The target was putative endonuclease 4 from Megavirus: MSSKKSKKFEASVKSLVQDLNASSLIGSRCIGVIIHMGKNIPINNISVDEAINNYILGLRHALSQTPESTKIILETGASQGSEVASRIDGLAKIYFGLDEAERDRIFFCIDTCHIWATGYDISGSVGVKKFFREFDKKIGIENISCIHFNDSKTGLESKVDRHADLGYGEIKESGLMAVAEFAKSYNIPLIMETPLDAINVKTNREVTFAEEFRKVKKWINSSNLKK

The starting binder was this nanobody, numbered sequentially along its chain: QVQLVESGGGLVQPRGSLRLSCAASGFTSTIVFMSWYRQAPGKEREMVSTILVKNNRKNYSDSVKGRFTISRDNAKNTVYLHMNSLKPEDTAVYYCNAKSFDENPWGQGTQVTVSS

Predicted complex (target, then binder):
């Protein structure tokens, strides 16, 4: 039973328990522990549903070993390799496979690069609304606690996770703006995980966090003018 | 029918306290957050406080931080605004707002008057 990937998943669950216990010391300021464990679940010689059940059992174990005040945040995946539950349907199976008390401790992080790589076309406002409508219908957007706000170096449905600096990747600016507008509209924090490796043509140097932060602020503030 | 019903407004002396409540009913999708706004005469409506229903995370405008507390009933259908250390500049109509994917209703408003 001890495959290399099974041992990785077991280590991930152990690390989650440790991180949840550490988060309890921070208290109410901590929104939860973000995890991306679907890439570590063994799928060889088992069904997708069995793999999802193993994910659920890992989450249940971590919840049982940690204070009830702590939260787990499931990050959307890029469908890279054998990743389990990278689509909304798979995440919904995990979420509703837990009981009501367990679900109270479960939240989601939407990574814009990952959902794009999985095949969710967020290149414009129509596609962004379609994604969040499906999420709301199948899980509930009230369960989204943050958005990892990244561009992508690869194209739609590439199934390759490669973050790009905002405006320097394959996701159209109109789509990124629509995500930022959605986040503001629903009080969802944006967290940038951009690599800061693109060259800004105006300064002829690498993009900085300050430049990206100003871009995001400009996007959010321009949408407010219509209010 | 989606409804928000505010209550608890009134006339109060400076440094006094009031508790506003807002009862929500009839939503077809899950409420993501509930908010209190206020509008003083001749001014634009401004955010006072917001509570995210699922994780109970709370935000306050700078003008009310430390004086006002937003809270939610365990039944999850009612939110409160506990207003302490009231000032004449807190005089306004206070509105409840709730947002779900499909609905964004406002309550009718409740008048709070702090005598000078």

All structures and outcomes here were computed from predicted models of the binding interface, and none was measured.

The first candidate combined S100W and F101Y in the binder's CDR3. Ser100 had only grazed target Tyr186, whereas Phe101 lay against target Lys129, Phe132, Arg133, Asp136, Ile141 and Phe182. The pair came out far behind in the prediction, leaving the starting design as the baseline. The binder could no longer be placed reliably. Added bulk may have crowded the site, but neither mutation could be blamed alone.

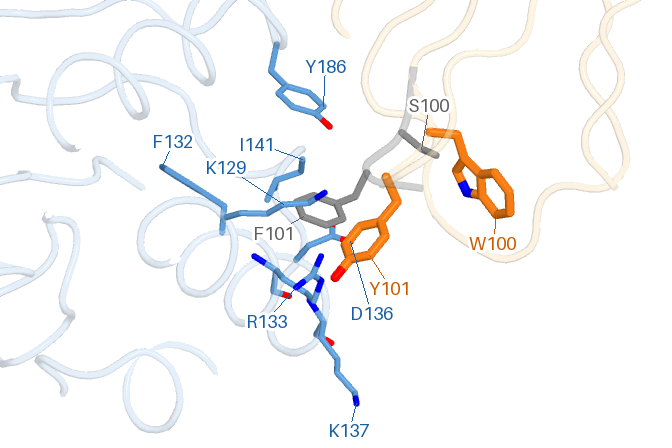
S100W and F101Y overlaid on the earlier pose near target Phe132, Ile141 and Tyr186, with old side chains gray, new ones orange and target residues blue. Each close-up shows one of several predicted models, with close polar atoms joined by dashes; the description keeps to bonds found in a majority of the models.

K99L changed a CDR3 lysine that rested on target Tyr186. It was predicted to weaken binding severely and was dropped. No dependable binding arrangement emerged, so I could only infer that the site needed lysine's reach or its charged tip.

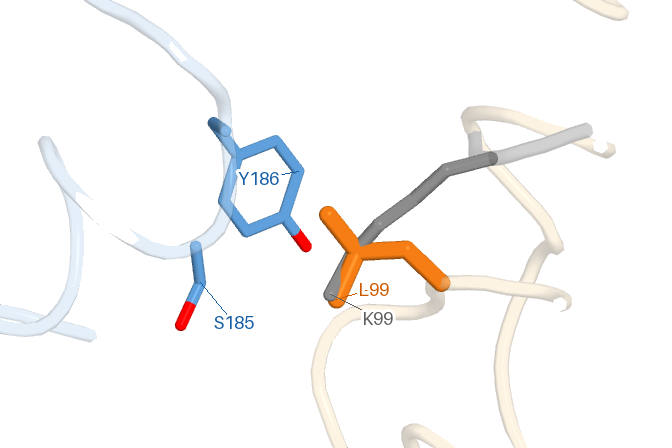
K99L beside target Ser185 and Tyr186.

Next came F33L in CDR1 with N55E in CDR2, where Phe33 had touched target Tyr186 and Asn55 target Phe107. This candidate came out ahead in the prediction and became the baseline. Leu33 kept target Tyr186 and added Asn187, while Glu55 kept target Phe107, added Ser145 and hydrogen-bonded through its own backbone to Lys71. Those gains may have outweighed binder Lys54's loss of contact with target Arg103 and Asp104, though the credit could not be divided.

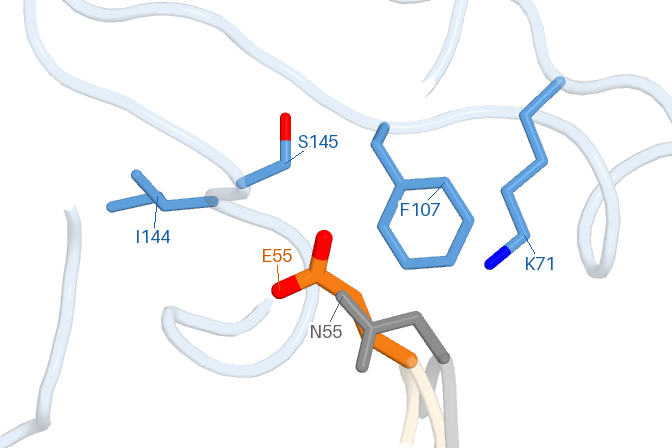
N55E among target Lys71, Phe107, Ile144 and Ser145.

S29P and F101D changed a CDR1 serine that brushed target Asp136 and the phenylalanine lying against target Phe132, Asp136 and Ile141. Together they were predicted to impair binding greatly, and neither was kept. The complex could not be modelled with confidence. A carboxylate would plausibly be unwelcome beside an aspartate and hydrophobic side chains, although the proline might also have distorted CDR1.

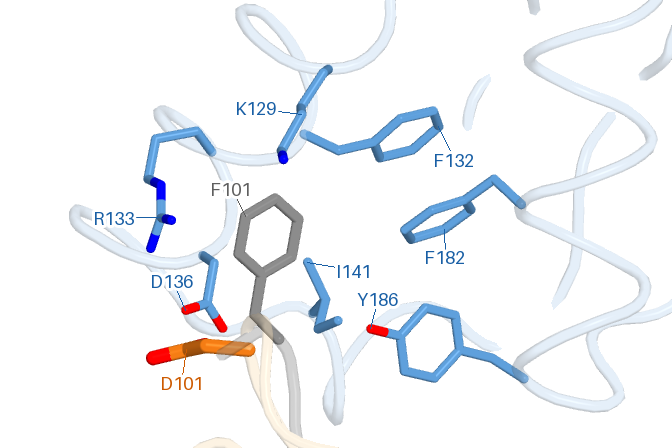
F101D overlaid on the earlier pose, with target Phe132, Asp136, Ile141 and Phe182.

In CDR2, L52M and R57F replaced a leucine touching target Asn187 and an arginine touching target Pro189. Predicted binding was essentially unchanged, so the baseline stayed. Met52 still met Asn187, while Phe57 found no lasting partner. Unless the effects cancelled, the arginine's contact was probably worth little.

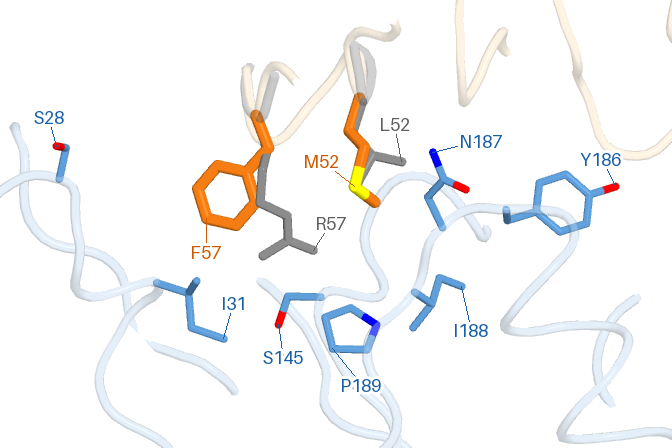
L52M and R57F near target Ile31, Asn187, Ile188 and Pro189.

T30R altered a CDR1 threonine that leaned on target Glu142. The mutation was predicted to strengthen binding and was carried forward. Arg30 formed salt bridges with target Asp136 and Glu142 and hydrogen-bonded to the Asp136 backbone, and binder Lys54 recovered its contacts with target Arg103 and Asp104. A long, positive side chain seemed to suit this acidic patch, offering charge pairing that threonine could not.

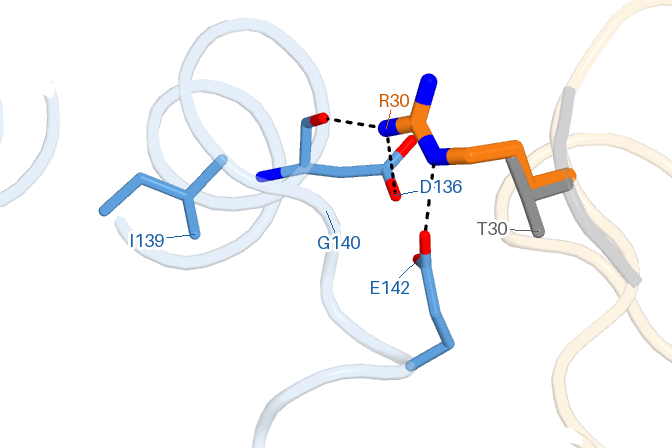
T30R with target Asp136, Ile139, Gly140 and Glu142.

Another candidate paired L33V with K99Y. Binder Leu33 had touched target Tyr186 and Asn187, and binder Lys99, besides lying on Tyr186, now hydrogen-bonded to the backbone of target Ser185. The pair fell far behind in the prediction and was discarded. Val33 lost Asn187, Tyr99 touched Ser185 and Tyr186 without the hydrogen bond, and binder Lys54 let go of target Arg103 and Asp104. Given K99L, I suspected the missing lysine, though the shorter valine may have contributed.

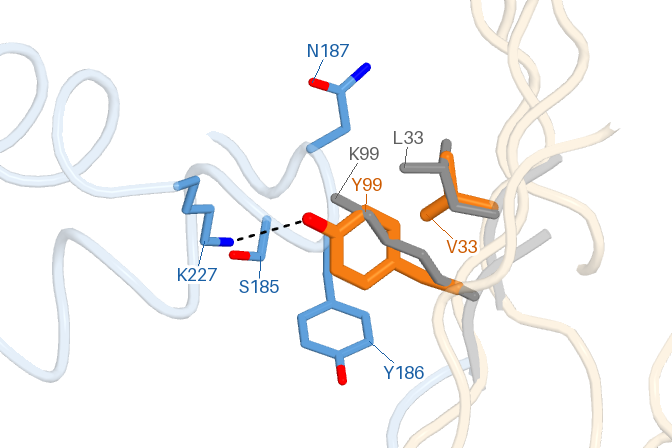
L33V and K99Y around target Ser185, Tyr186 and Asn187.

V32L lengthened a CDR1 valine seated among target Ile141, Glu142 and Tyr186. It was predicted to diminish binding, and valine stayed. Leu32 lost Glu142, and the neighbouring contacts shifted. Binder Val53 and Arg57 gained interactions, but binder Arg30, Leu33 and Lys54 each gave something up, including the lysine's hydrogen bond to target Tyr95. The larger side chain apparently fitted only by reseating the interface.

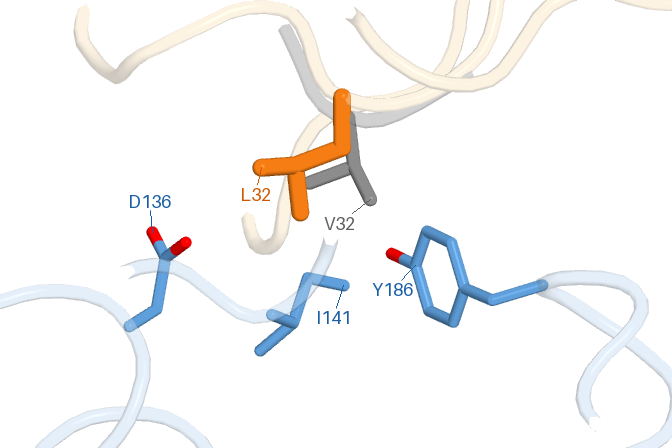
V32L near target Asp136, Ile141 and Tyr186, with the old binder overlaid on the new pose.

F101W enlarged the binder ring that sat against target Phe132, Arg133, Asp136 and Ile141. This candidate came out behind in the prediction and was set aside. Trp101 held those partners and added target Lys129, yet binder Lys54 and Lys99 lost their hydrogen bonds to the target backbone. Making room for the indole may have cost more elsewhere than it gained locally.

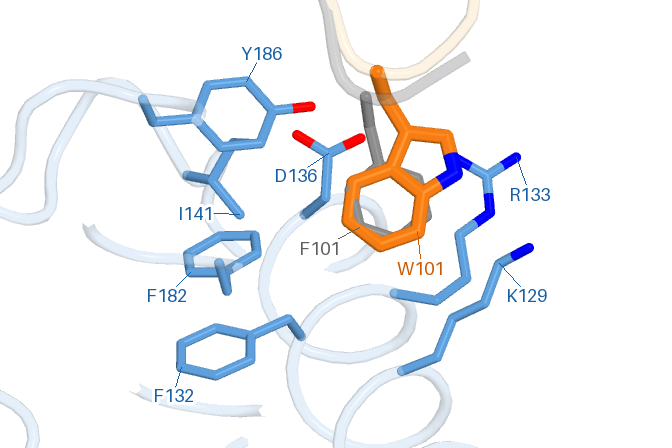
F101W against target Lys129, Phe132, Arg133, Asp136 and Ile141.

R57I changed, on its own, the binder arginine next to target Pro189. The prediction came out about level, and the mutation was not adopted. Ile57 merely skimmed target Ile31, and binder Lys54 slipped from target Arg103 and Asp104. As with R57F, position 57 looked peripheral.

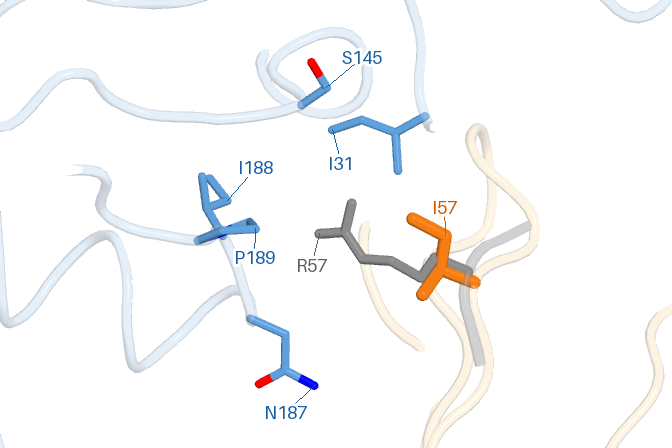
R57I near target Ile31, Asn187 and Pro189.

K54V replaced the CDR2 lysine that hydrogen-bonded to target Tyr95, Asn143 and the Arg103 backbone while lying along Asp104, Phe107 and Glu142. Binding was predicted to weaken sharply, so the baseline held. Val54 retained only Phe107 and Glu142, and a new hydrogen bond from binder Glu55 to target Ser145 did not compensate. Valine presumably failed because it had neither the length nor a donor group for those polar partners.

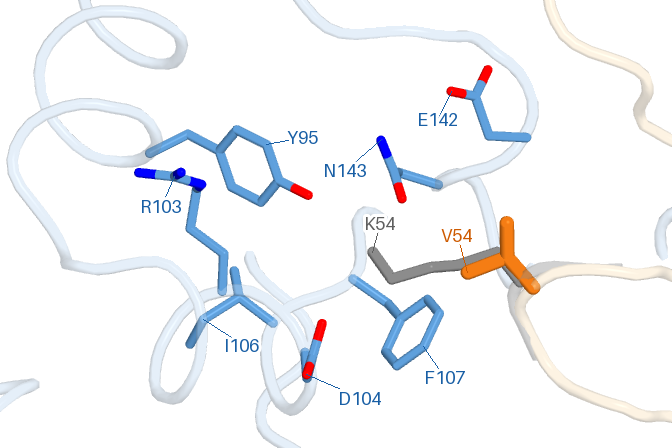
K54V among target Tyr95, Arg103, Phe107, Glu142 and Asn143.

With L52K, a lysine replaced the binder leucine resting on target Asn187. This was predicted to boost binding, and the candidate became the baseline. Lys52 lay against target Tyr186 and hydrogen-bonded to the backbones of Tyr186 and Asn187. Binder Lys99 gained a bond to the target's Ser185 side chain, although binder Lys54 lost target Arg103 and Asp104. The likely advantage was an ammonium group that could donate to backbone carbonyls, which neither leucine nor methionine offered.

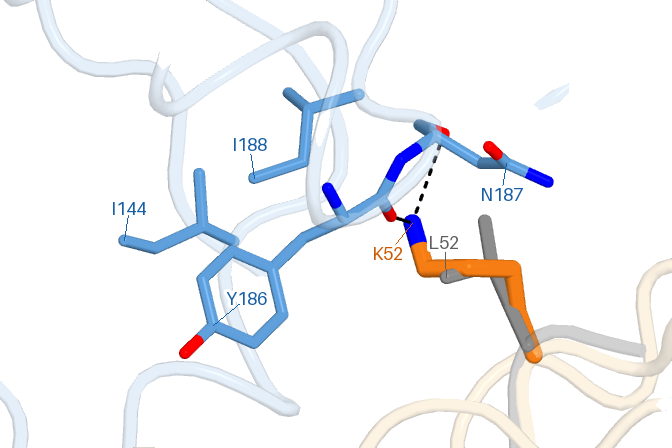
L52K beside target Ile144, Tyr186, Asn187 and Ile188.

F101L exchanged the binder phenylalanine, then touching target Lys129, Phe132, Arg133, Asp136, Ile141 and Phe182, for a smaller hydrophobe. Predicted binding hardly moved, and phenylalanine was retained. Leu101 reached only Arg133, Asp136 and Ile141, suggesting that a moderately sized nonpolar group covering this part of the patch sufficed without an aromatic ring.

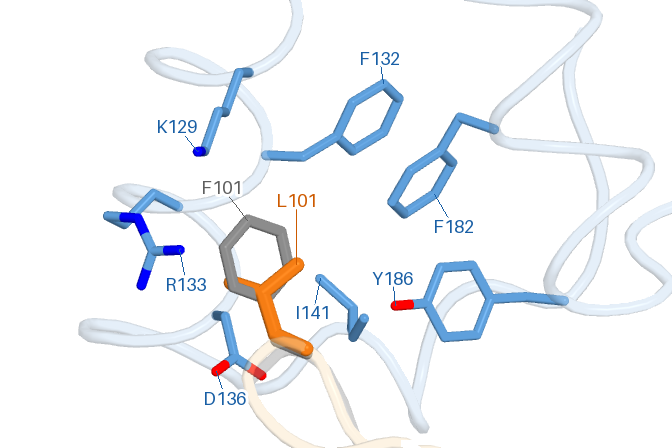
F101L with target Phe132, Arg133, Asp136, Ile141 and Phe182.

K54R swapped the basic group of a binder residue that bonded to target Tyr95 and Asn143 and lay on Phe107 and Glu142. It ran about even with the baseline in the prediction and was not taken forward. Arg54 kept those partners except Tyr95, and bonded to the backbones of target Arg103, Asp104 and Ile106. Either long, positive donor seemed able to serve here.

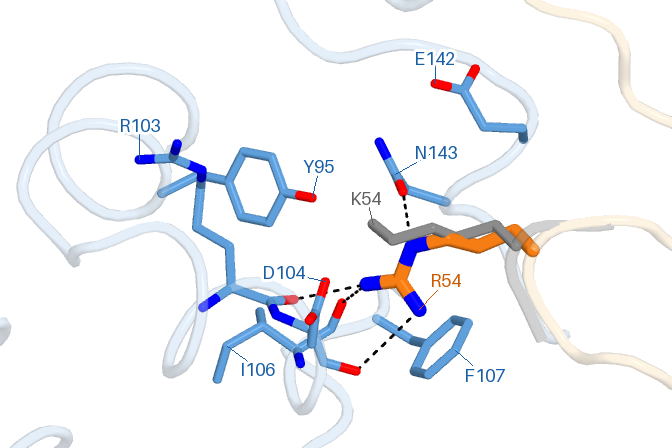
K54R among target Tyr95, Arg103, Asp104, Ile106 and Asn143.

V32Y put an aromatic ring where the binder's valine met target Ile141, Glu142 and Tyr186. It was predicted to impair binding heavily and was rejected. Tyr32 touched the same residues, and binder Lys54 even gained contacts. However, binder Lys52 lost its bond to the Tyr186 backbone, and binder Arg57 parted from target Asn187 and Pro189. As with leucine, extra volume probably displaced the neighbours.

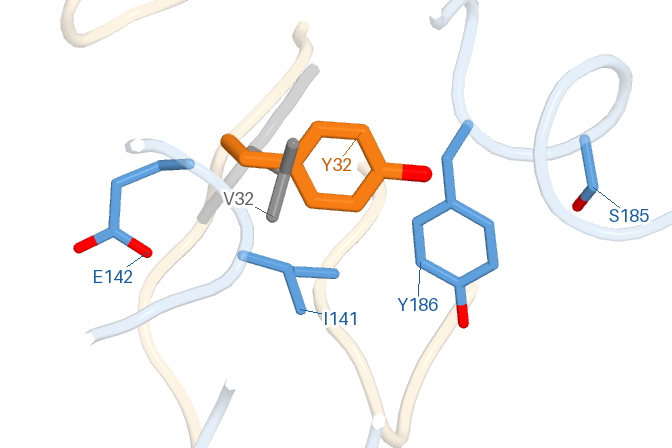
V32Y against target Ile141, Glu142, Ser185 and Tyr186.

V32P placed proline at that same valine's seat among target Ile141, Glu142 and Tyr186. The prediction showed no appreciable change, and the baseline stood. Pro32 preserved those contacts amid some trading elsewhere, including binder Arg30 switching its salt bridge from target Glu142 to Asp104. Being close to valine in size, proline probably fitted where larger residues had not.

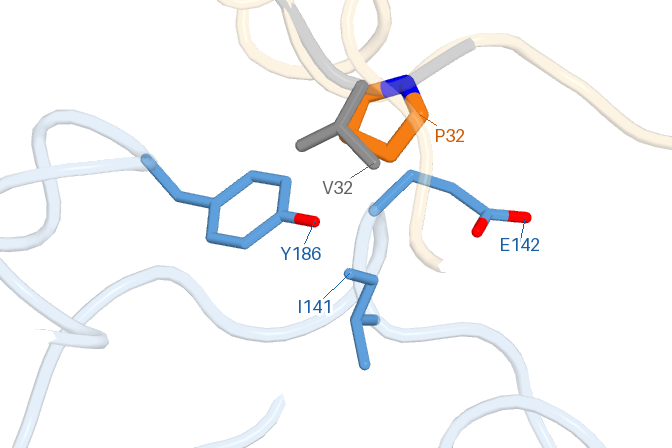
V32P beside target Ile141, Glu142 and Tyr186.

The best design overall carried T30R, F33L, L52K and N55E, and it came out far ahead of the start in the prediction, with a confidently modelled interface: QVQLVESGGGLVQPRGSLRLSCAASGFTSRIVLMSWYRQAPGKEREMVSTIKVKENRKNYSDSVKGRFTISRDNAKNTVYLHMNSLKPEDTAVYYCNAKSFDENPWGQGTQVTVSS

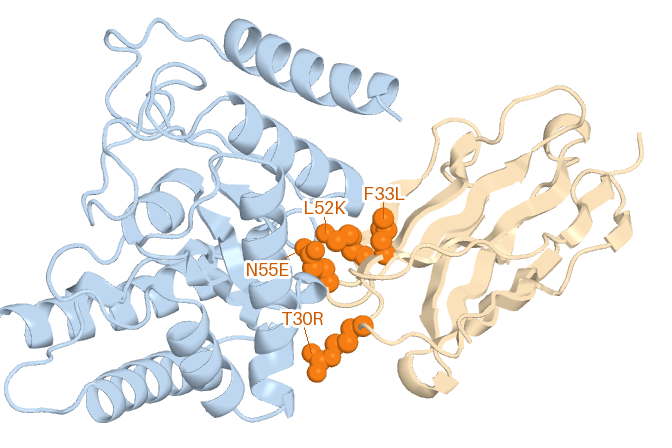
The whole final complex, with the target pale blue, the binder pale orange and the side chains changed from the start as orange spheres.

For this target, the predictions favored long, positive hydrogen-bond donors arranged around closely sized hydrophobic contacts. Binder Arg30 paired with the acidic patch at target Glu142, while binder Lys52 and Lys99 engaged the target backbone from Ser185 to Asn187. Lysine or arginine at binder position 54 lay along target Phe107 and bonded to Asn143 and nearby polar groups.

Among the binder's nonpolar contacts, position 32 did best with a compact valine or proline against target Ile141 and Tyr186, and position 101 with phenylalanine or leucine against target Arg133, Asp136 and Ile141. Binder Leu33 and Glu55 were favored as a pair, and position 57 tolerated change. The predictions argued against enlarging 32 or 101, against trading the lysines at 54 or 99 for uncharged, largely hydrophobic residues and, less certainly, against an acid at 101.